Mutating an antibody Fv against a Bacteroidota toxin

The target was a toxin from Bacteroidota: MAKVILRQEAIDDLNDIWDYTFEKWSEKQADRYYLTLKFACMQIGENPELGKQYDGINSNLLGLRTGKHIIFYQQIAEDEIEIIRILHERMDLKNRIDE

The starting Fv, numbered sequentially along each chain, was: VH: EVQLVQSGGDLVQPGGSLRLSCAVSGFTFSKYYMTWVRQAPGRGLEWVSLIFLSGNTNYADSVKGRFTISRDNSKNTLYLQMNSLRVEDTAVYYCARVLVPGSGGLAIDYWGQGTLVTVSS VL: DIQMTQSPSALSASVGDRVTITCQASQDVFSYLNWYQQKPGKAPKLLIYDASTLQTGVPSRFSGGGSGTDFTFTISSLQPEDIATYYCHQGDGQFSTFGQGTKVELK

The two are predicted to dock like this:
Amino acid sequence: MAKVILRQEAIDDLNDIWDYTFEKWSEKQADRYYLTLKFACMQIGENPELGKQYDGINSNLLGLRTGKHIIFYQQIAEDEIEIIRILHERMDLKNRIDE
Amino acid sequence: EVQLVQSGGDLVQPGGSLRLSCAVSGFTFSKYYMTWVRQAPGRGLEWVSLIFLSGNTNYADSVKGRFTISRDNSKNTLYLQMNSLRVEDTAVYYCARVLVPGSGGLAIDYWGQGTLVTVSS
Amino acid sequence: DIQMTQSPSALSASVGDRVTITCQASQDVFSYLNWYQQKPGKAPKLLIYDASTLQTGVPSRFSGGGSGTDFTFTISSLQPEDIATYYCHQGDGQFSTFGQGTKVELK
Repeated sequence: MAKVILRQEAIDDLNDIWDYTFEKWSEKQADRYYLTLKFACMQIGENPELGKQYDGINSNLLGLRTGKHIIFYQQIAEDEIEIIRILHERMDLKNRIDE
Repeated sequence: EVQLVQSGGDLVQPGGSLRLSCAVSGFTFSKYYMTWVRQAPGRGLEWVSLIFLSGNTNYADSVKGRFTISRDNSKNTLYLQMNSLRVEDTAVYYCARVLVPGSGGLAIDYWGQGTLVTVSS
Repeated sequence: DIQMTQSPSALSASVGDRVTITCQASQDVFSYLNWYQQKPGKAPKLLIYDASTLQTGVPSRFSGGGSGTDFTFTISSLQPEDIATYYCHQGDGQFSTFGQGTKVELK
């Protein structure tokens, strides 16, 4: 099992997703989707091979599609995963990851 | 040949306890989430519990605090400890293997044969 | 909790008929929707996962579609061995709920 560390930008992404979902839909939907994304991060730690490679952006970058977002991560040590960003699937992914 | 072989079903009185077992073979048990699903006689399917690779667990509200899912990877065995049993817990209980597709959802791809638990005075 | 509602609860059809079952979720479940077949006295069998992906070994007459809250399951040409109860199911690491089932019988 790999330790999962969220980069501050990924934490901010989660909060922004909660806020957007709350504004657009409801508090119940925002809470549910936030938990769905958090459980997906745990799944990545349990099986880092779940995501697909995004070589066009970064040679070691993996992404797991969850709901309407992609959870971007890298293995930074044998037993350590860093969650880089959590971006909507329709965003300009290359440009946003380098922010 | 994935196999999930269940045991431990019985007739018990309300308030009683029972432990169900599920012995697996044909796959690397330690690499899969596992779940319990039940079906009351003549009724539909009801999810009971899920155990992750980390050992973390989730439960349906109807069994939370009374049932405990656990696993022993060295014995390739899944367990369900059921305490404070009620008449409405009467069901066929299925152990099952979880499929995690790359989209982050969960499905159940292999099921045990089921074992009947009857809770009656 | 997420509620899953199937329609119809039961149906009768002839061999060769197209059979369609619908499943409606009370909340957006994205593509995390699965379909199972259960014959009397048997454990359920996974047919379709992730809304539309056919499980290995499942005949191509079975298909699924939809996303969000509205999903369909189709048998393009009913066969005698397809007589069973069919369940939709949504699952993620937080929530797992089955529909009430649809019993498919021969006319």

All structures and binding effects here are computed predictions, not experimental findings.

The first mutant combined heavy Gly102Ala and Gly104Tyr with light Phe30Tyr, and produced looser predicted binding than the starting design, which remained the incumbent. The CDR-H3 glycines had grazed the target near Arg65, while light Phe30 lay against target Tyr33, Gly67 and Lys68. No reliable pose emerged, so the cause was unclear.

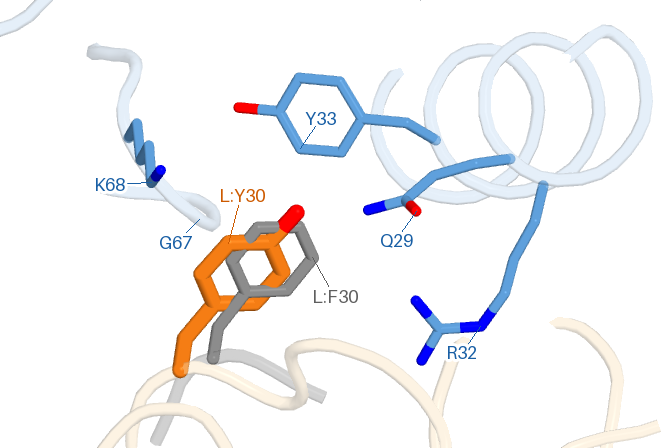
Light Phe30Tyr near target Tyr33, Gly67 and Lys68, with the old side chain gray, the new one orange and target residues blue. Throughout, dashed lines are the polar contacts of just the one model drawn; the discussion ignores those that don't recur across predictions.

Calculations indicated that heavy Tyr33Glu and Phe52Tyr with light Tyr32Arg disfavored complex formation. Heavy Tyr33 had hydrogen-bonded to target Glu46, heavy Phe52 had contacted target Met42, and light Tyr32 had bonded to the target's Gly67 backbone. The new pose was uncertain, though a glutamate facing Glu46 could have been repelled.

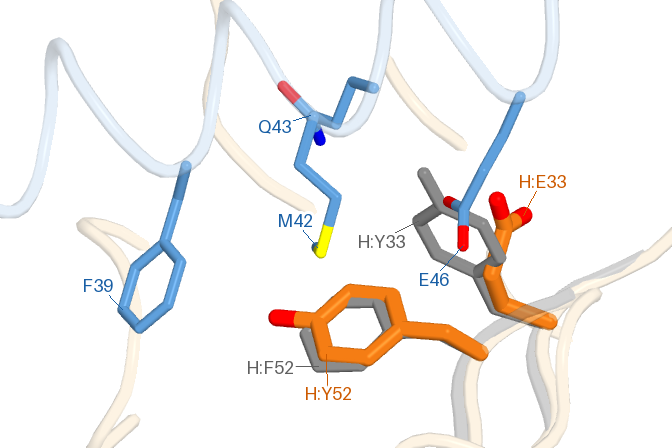
Heavy Tyr33Glu and Phe52Tyr, overlaid on the earlier pose, near target Met42, Gln43 and Glu46.

The light Gln27Leu mutant's affinity was estimated to be higher than the incumbent's, and it took over. The CDR-L1 glutamine had only brushed target Gln29 and Arg32, whereas leucine rested on Lys28 of the same helix, probably exploiting the hydrocarbon portion of that lysine.

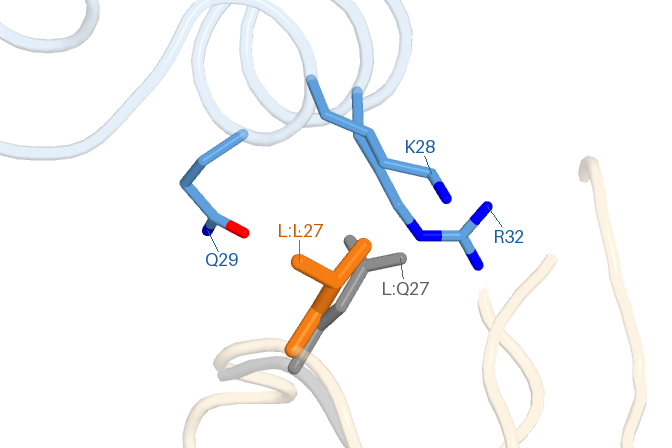
Light Gln27Leu beside target Lys28, Gln29 and Arg32.

With heavy Tyr33Lys and light Phe95Glu, the binder was predicted to bind far less avidly. The tyrosine had lain against target Gln43 and Glu46, and the phenylalanine had skimmed target Arg32. Although both new charges looked complementary to their neighbors, the complex could not be placed reliably.

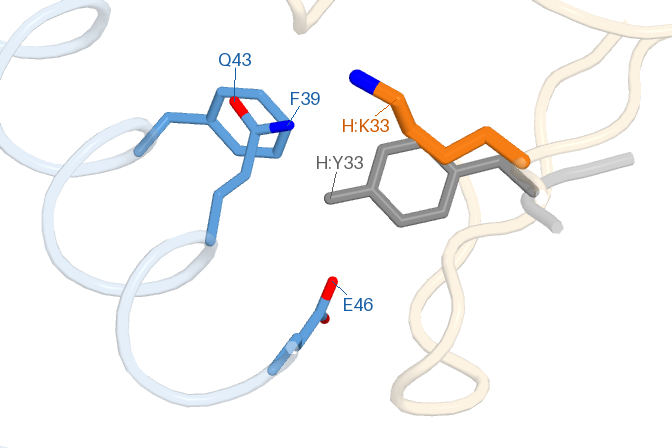
Heavy Tyr33Lys near target Phe39, Gln43 and Glu46.

With heavy Leu53Asn and light Gly93Tyr included, the binder was expected to underperform the incumbent. The tyrosine filled space against target Phe39 and Ala40 and hydrogen-bonded to Gln43. However, the asparagine gave up leucine's packing on target Glu46, and the backbone bonds from heavy positions 53 and 54 to that glutamate disappeared. The CDR-H2 losses may have outweighed the CDR-L3 gains.

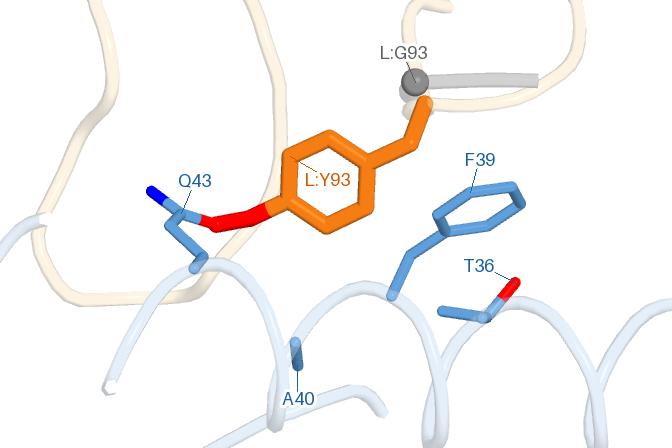
Light Gly93Tyr beside target Phe39, Ala40 and Gln43.

Heavy Phe52Asp with light Phe30Arg produced much looser predicted binding. One ring had covered target Phe39 and Met42, the other target Tyr33, Gly67 and Lys68. No dependable pose was found, but charged side chains were plausibly poor substitutes on these largely nonpolar surfaces.

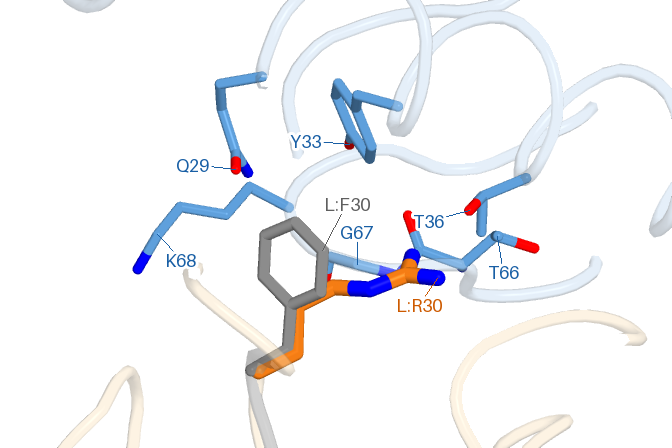
Light Phe30Arg, overlaid on the earlier pose, near target Tyr33, Gly67 and Lys68.

Calculations indicated that heavy Tyr33Leu with heavy Ser103Ala strongly disfavored complex formation, leaving the pose unresolved. The serine had only lightly touched target Gln43 and the stretch from Leu64 to Thr66. Losing the tyrosine's ring and its bond to target Glu46 seemed the likelier cause, though it was not isolated.

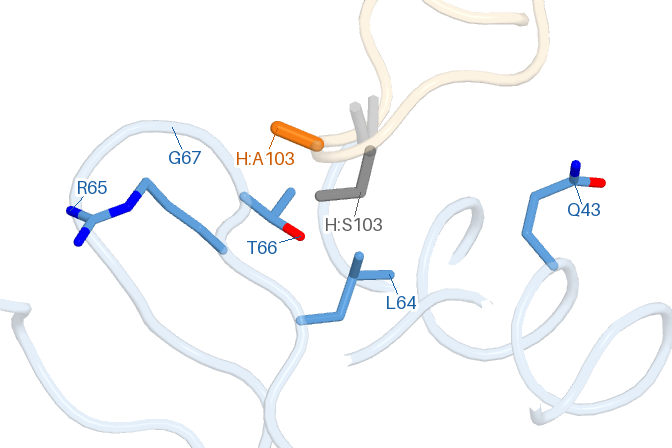
Heavy Ser103Ala near target Gln43, Leu64, Arg65 and Thr66.

The affinity of the heavy Ser54Ala, light Phe95Thr mutant was estimated to be close to that of the incumbent, which stayed. Alanine traded serine's hydrogen bonds to target Glu46 for contact with target Met1, and heavy Leu53 also lost its backbone bond to Glu46. Threonine, like phenylalanine, hardly reached target Arg32. A new backbone bond from light Asp28 to that arginine may have compensated.

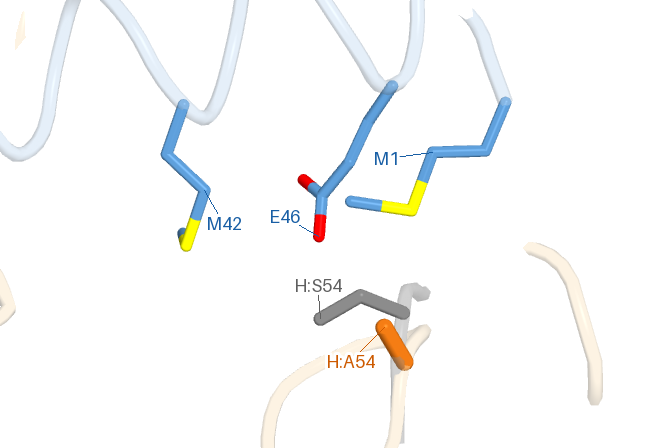
Heavy Ser54Ala near target Met1, Met42 and Glu46.

With heavy Gly104Leu, the binder was predicted to bind about as before, and the mutation was not kept. Glycine had scarcely met the target, while leucine settled against target Gln43, Leu64 and Thr66. There was evidently room for it, but the added contact brought no clear advantage.

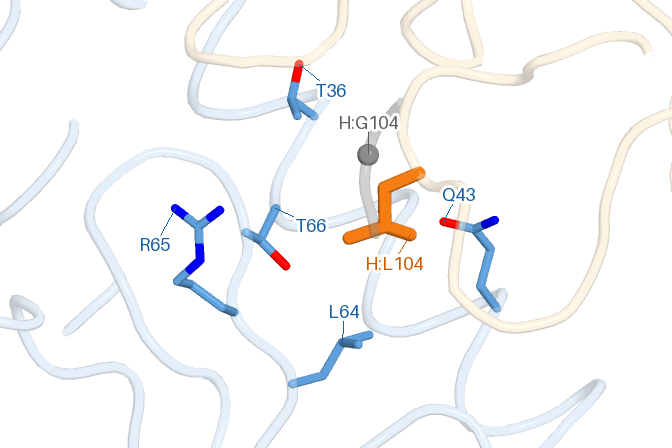
Heavy Gly104Leu beside target Gln43, Leu64 and Thr66.

With light Phe30Tyr and Ser31Glu included, the binder was expected to outbind the incumbent, and both were carried forward. Tyrosine preserved the ring's contacts and added a hydrogen bond to target Gln29. Glutamate formed a salt bridge with target Arg65, where serine had made no lasting contact. Either could have helped, even as heavy Ser54 lost a bond to target Glu46.

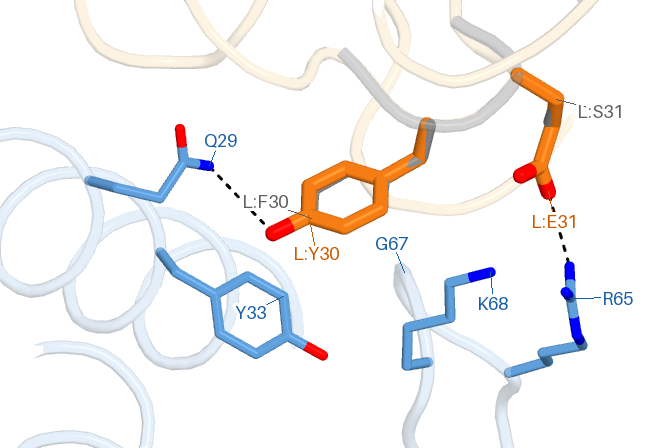
Light Phe30Tyr and Ser31Glu with target Gln29, Tyr33, Arg65 and Lys68.

Heavy Ser103Tyr with light Glu31Trp and Tyr32Thr produced much looser predicted binding. The new tyrosine leaned on target Arg65 and the tryptophan on target Lys68, but the salt bridge was gone. Threonine also failed to reach target Gly67, which light Tyr32 had covered and hydrogen-bonded. Added bulk apparently could not replace those interactions.

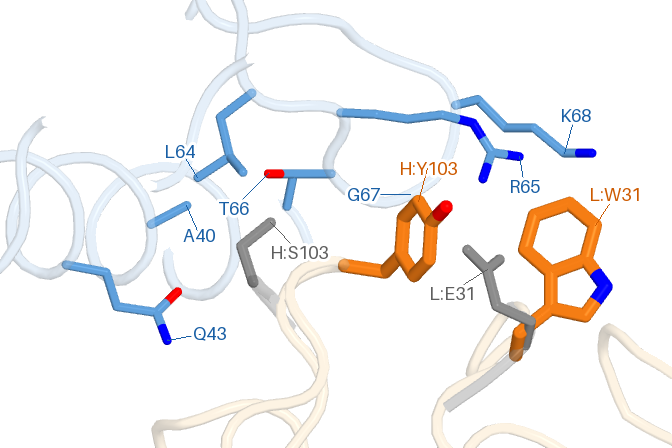
Heavy Ser103Tyr and light Glu31Trp near target Arg65, Gly67 and Lys68.

Calculations indicated that heavy Tyr33Phe and Phe52Tyr with light Tyr30Phe strongly disfavored complex formation. All the rings still lay against the target, but heavy position 33 lost its hydrogen bond to target Glu46, and light position 30 its bond to target Gln29. The missing hydroxyls may have mattered, as might the one added beside nonpolar target Phe39 and Met42.

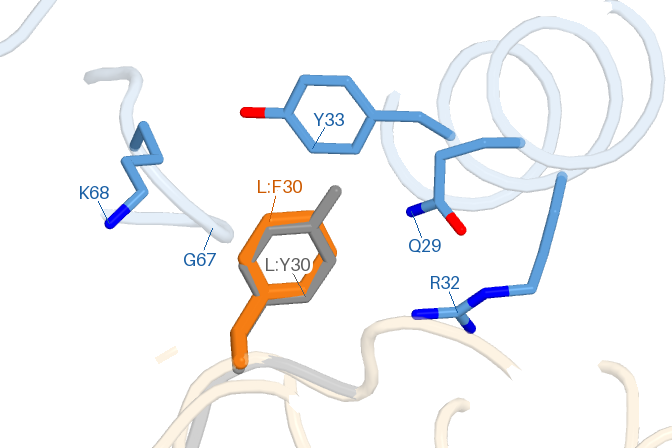
Light Tyr30Phe near target Gln29, Tyr33, Gly67 and Lys68.

With light Phe95Thr alone, affinity was estimated to be lower than the incumbent's. Threonine hydrogen-bonded to target Arg32, which phenylalanine had only grazed, and light Gln94 gained bonds to target Arg32 and Thr36. Yet heavy Tyr33 and Leu106 came away from target Phe39, and light Leu27 from target Gln29. The polar gains perhaps did not repay the lost packing.

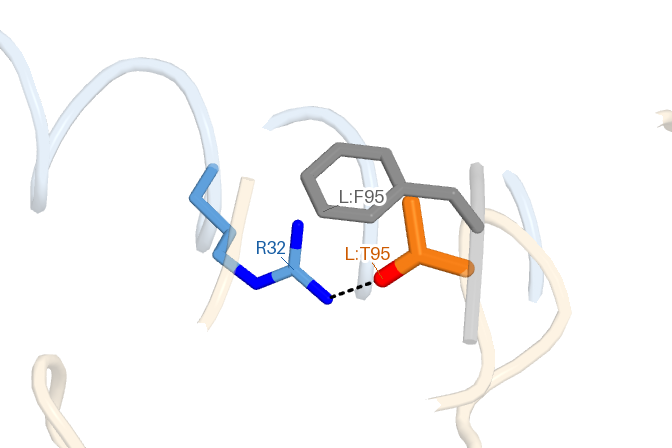
Light Phe95Thr beside target Arg32.

With light Tyr32Phe, Gly93Trp and Phe95Thr, the binder was predicted to bind more avidly, and it became the incumbent. Phe32 surrendered the bond to the target's Gly67 backbone but lay against Gly67 and Thr36. Trp93 covered target Phe39 and Gln43, which glycine could not do, and Thr95 bonded to target Arg32. Since the threonine alone had been unfavorable, the gain probably came from the aromatic changes or the combination.

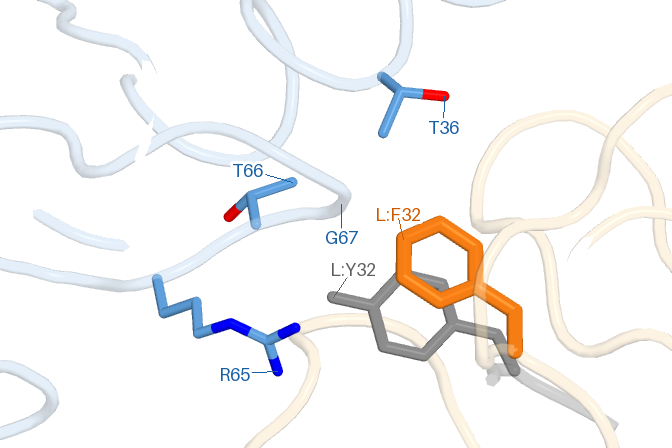
Light Tyr32Phe near target Thr36, Thr66 and Gly67.

With heavy Tyr33Leu and Phe52Ile included, the binder was expected to fall far short of the incumbent. Leucine let go of target Glu46 and hardly touched Gln43, while isoleucine kept target Phe39 but lost Met42. Heavy Leu53 and Ser54 also lost their bonds to Glu46, suggesting that the rings helped seat CDR-H2.

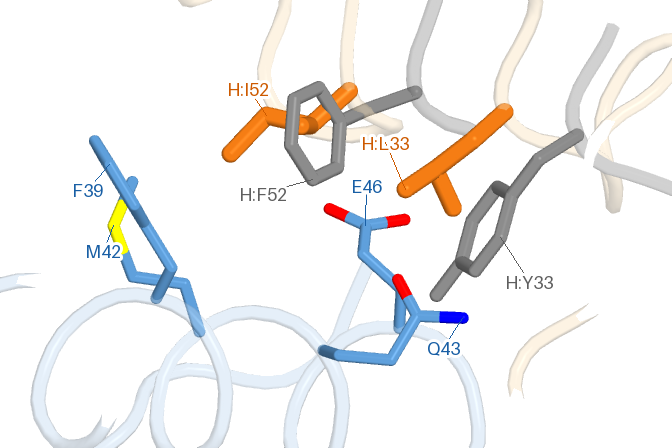
Heavy Phe52Ile and Tyr33Leu near target Phe39, Met42, Gln43 and Glu46.

Light Leu27Phe with light Asp92Ala produced much looser predicted binding and no trustworthy pose. Leucine had fitted against target Lys28, Gln29 and Arg32. Aspartate had formed a salt bridge with Arg32 and a hydrogen bond to target Thr36. Alanine could do neither, although a poor fit for the larger ring was also possible.

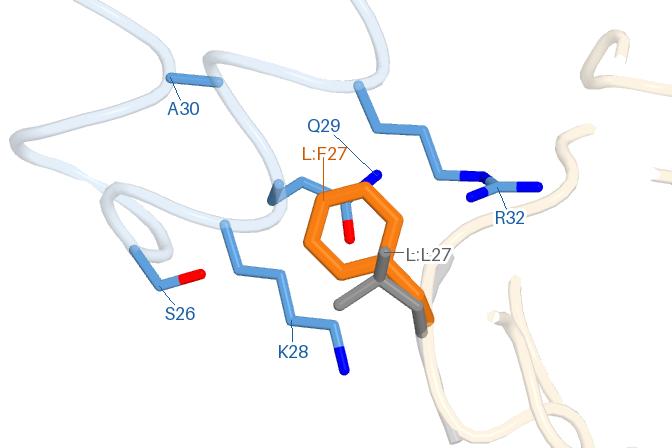
Light Leu27Phe, overlaid on the earlier pose, near target Lys28, Gln29 and Arg32.

Calculations indicated that heavy Thr57Ala with light Gln94Val favored complex formation, and both were kept. Glutamine had contacted only target Phe39, whereas valine also reached Leu35 and Arg32, plausibly a better match for this hydrophobic helix face. Heavy position 57 made no sustained contact with either side chain, but an indirect effect remained possible. Heavy Tyr33 moved its hydrogen bond from target Glu46 to Gln43, and heavy Phe52 shifted from target Met42 to Gln43.

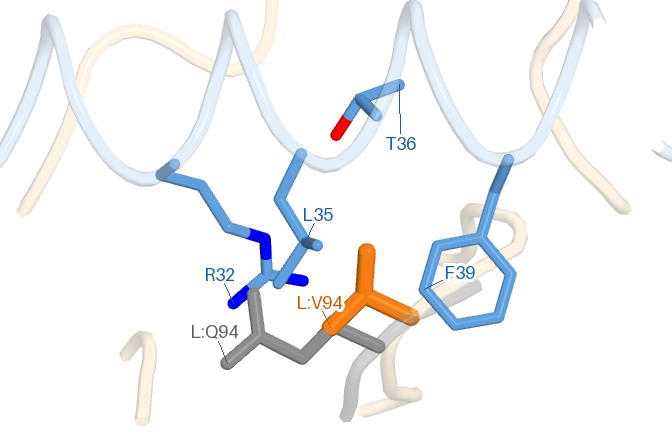
Light Gln94Val beside target Arg32, Leu35 and Phe39.

This mutant was the best overall, with a confidently modelled interface and far better predicted binding than the start. It carried heavy Thr57Ala and light Gln27Leu, Phe30Tyr, Ser31Glu, Tyr32Phe, Gly93Trp, Gln94Val and Phe95Thr.

Its sequence was: VH: EVQLVQSGGDLVQPGGSLRLSCAVSGFTFSKYYMTWVRQAPGRGLEWVSLIFLSGNANYADSVKGRFTISRDNSKNTLYLQMNSLRVEDTAVYYCARVLVPGSGGLAIDYWGQGTLVTVSS VL: DIQMTQSPSALSASVGDRVTITCQASLDVYEFLNWYQQKPGKAPKLLIYDASTLQTGVPSRFSGGGSGTDFTFTISSLQPEDIATYYCHQGDWVTSTFGQGTKVELK

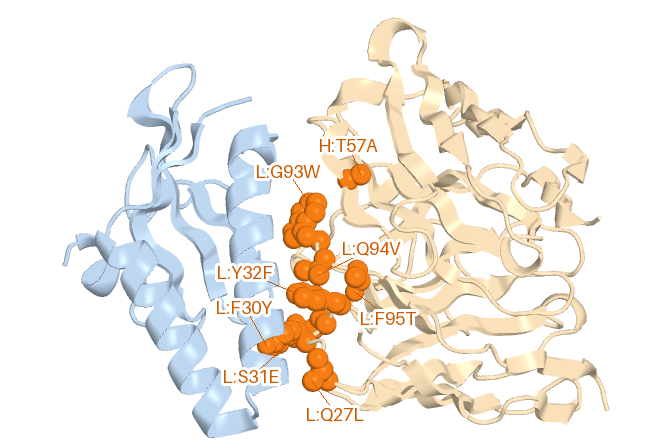
The final complex, with the target pale blue, the binder pale orange and side chains differing from the start as orange spheres.

Against this toxin, the predictions favored nonpolar cover along the helical surface from target Lys28 to Gln43. Leucine at light 27, the only mutation to help when tested alone, covered one end. Tryptophan at light 93, valine at light 94 and phenylalanine at heavy 52 gathered around target Phe39. Aromatic rings at light 30 and 32 lay over the target's Gly67 loop, with the hydroxyl of light Tyr30 reaching target Gln29.

The favored polar partners were glutamate at light 31 for target Arg65 and Lys68, aspartate at light 92 for target Arg32, and tyrosine at heavy 33 for target Gln43 or Glu46. Heavy Leu53 and Ser54 held Glu46, partly through their backbones, while threonine at light 95 helped, if at all, only alongside other mutations.

The predictions argued against replacing heavy Tyr33 or Phe52, exchanging interface rings for charges, or removing the acidic light-chain residues, although all of these were tested only in combination. Extra bulk in CDR-H3 offered no predicted advantage.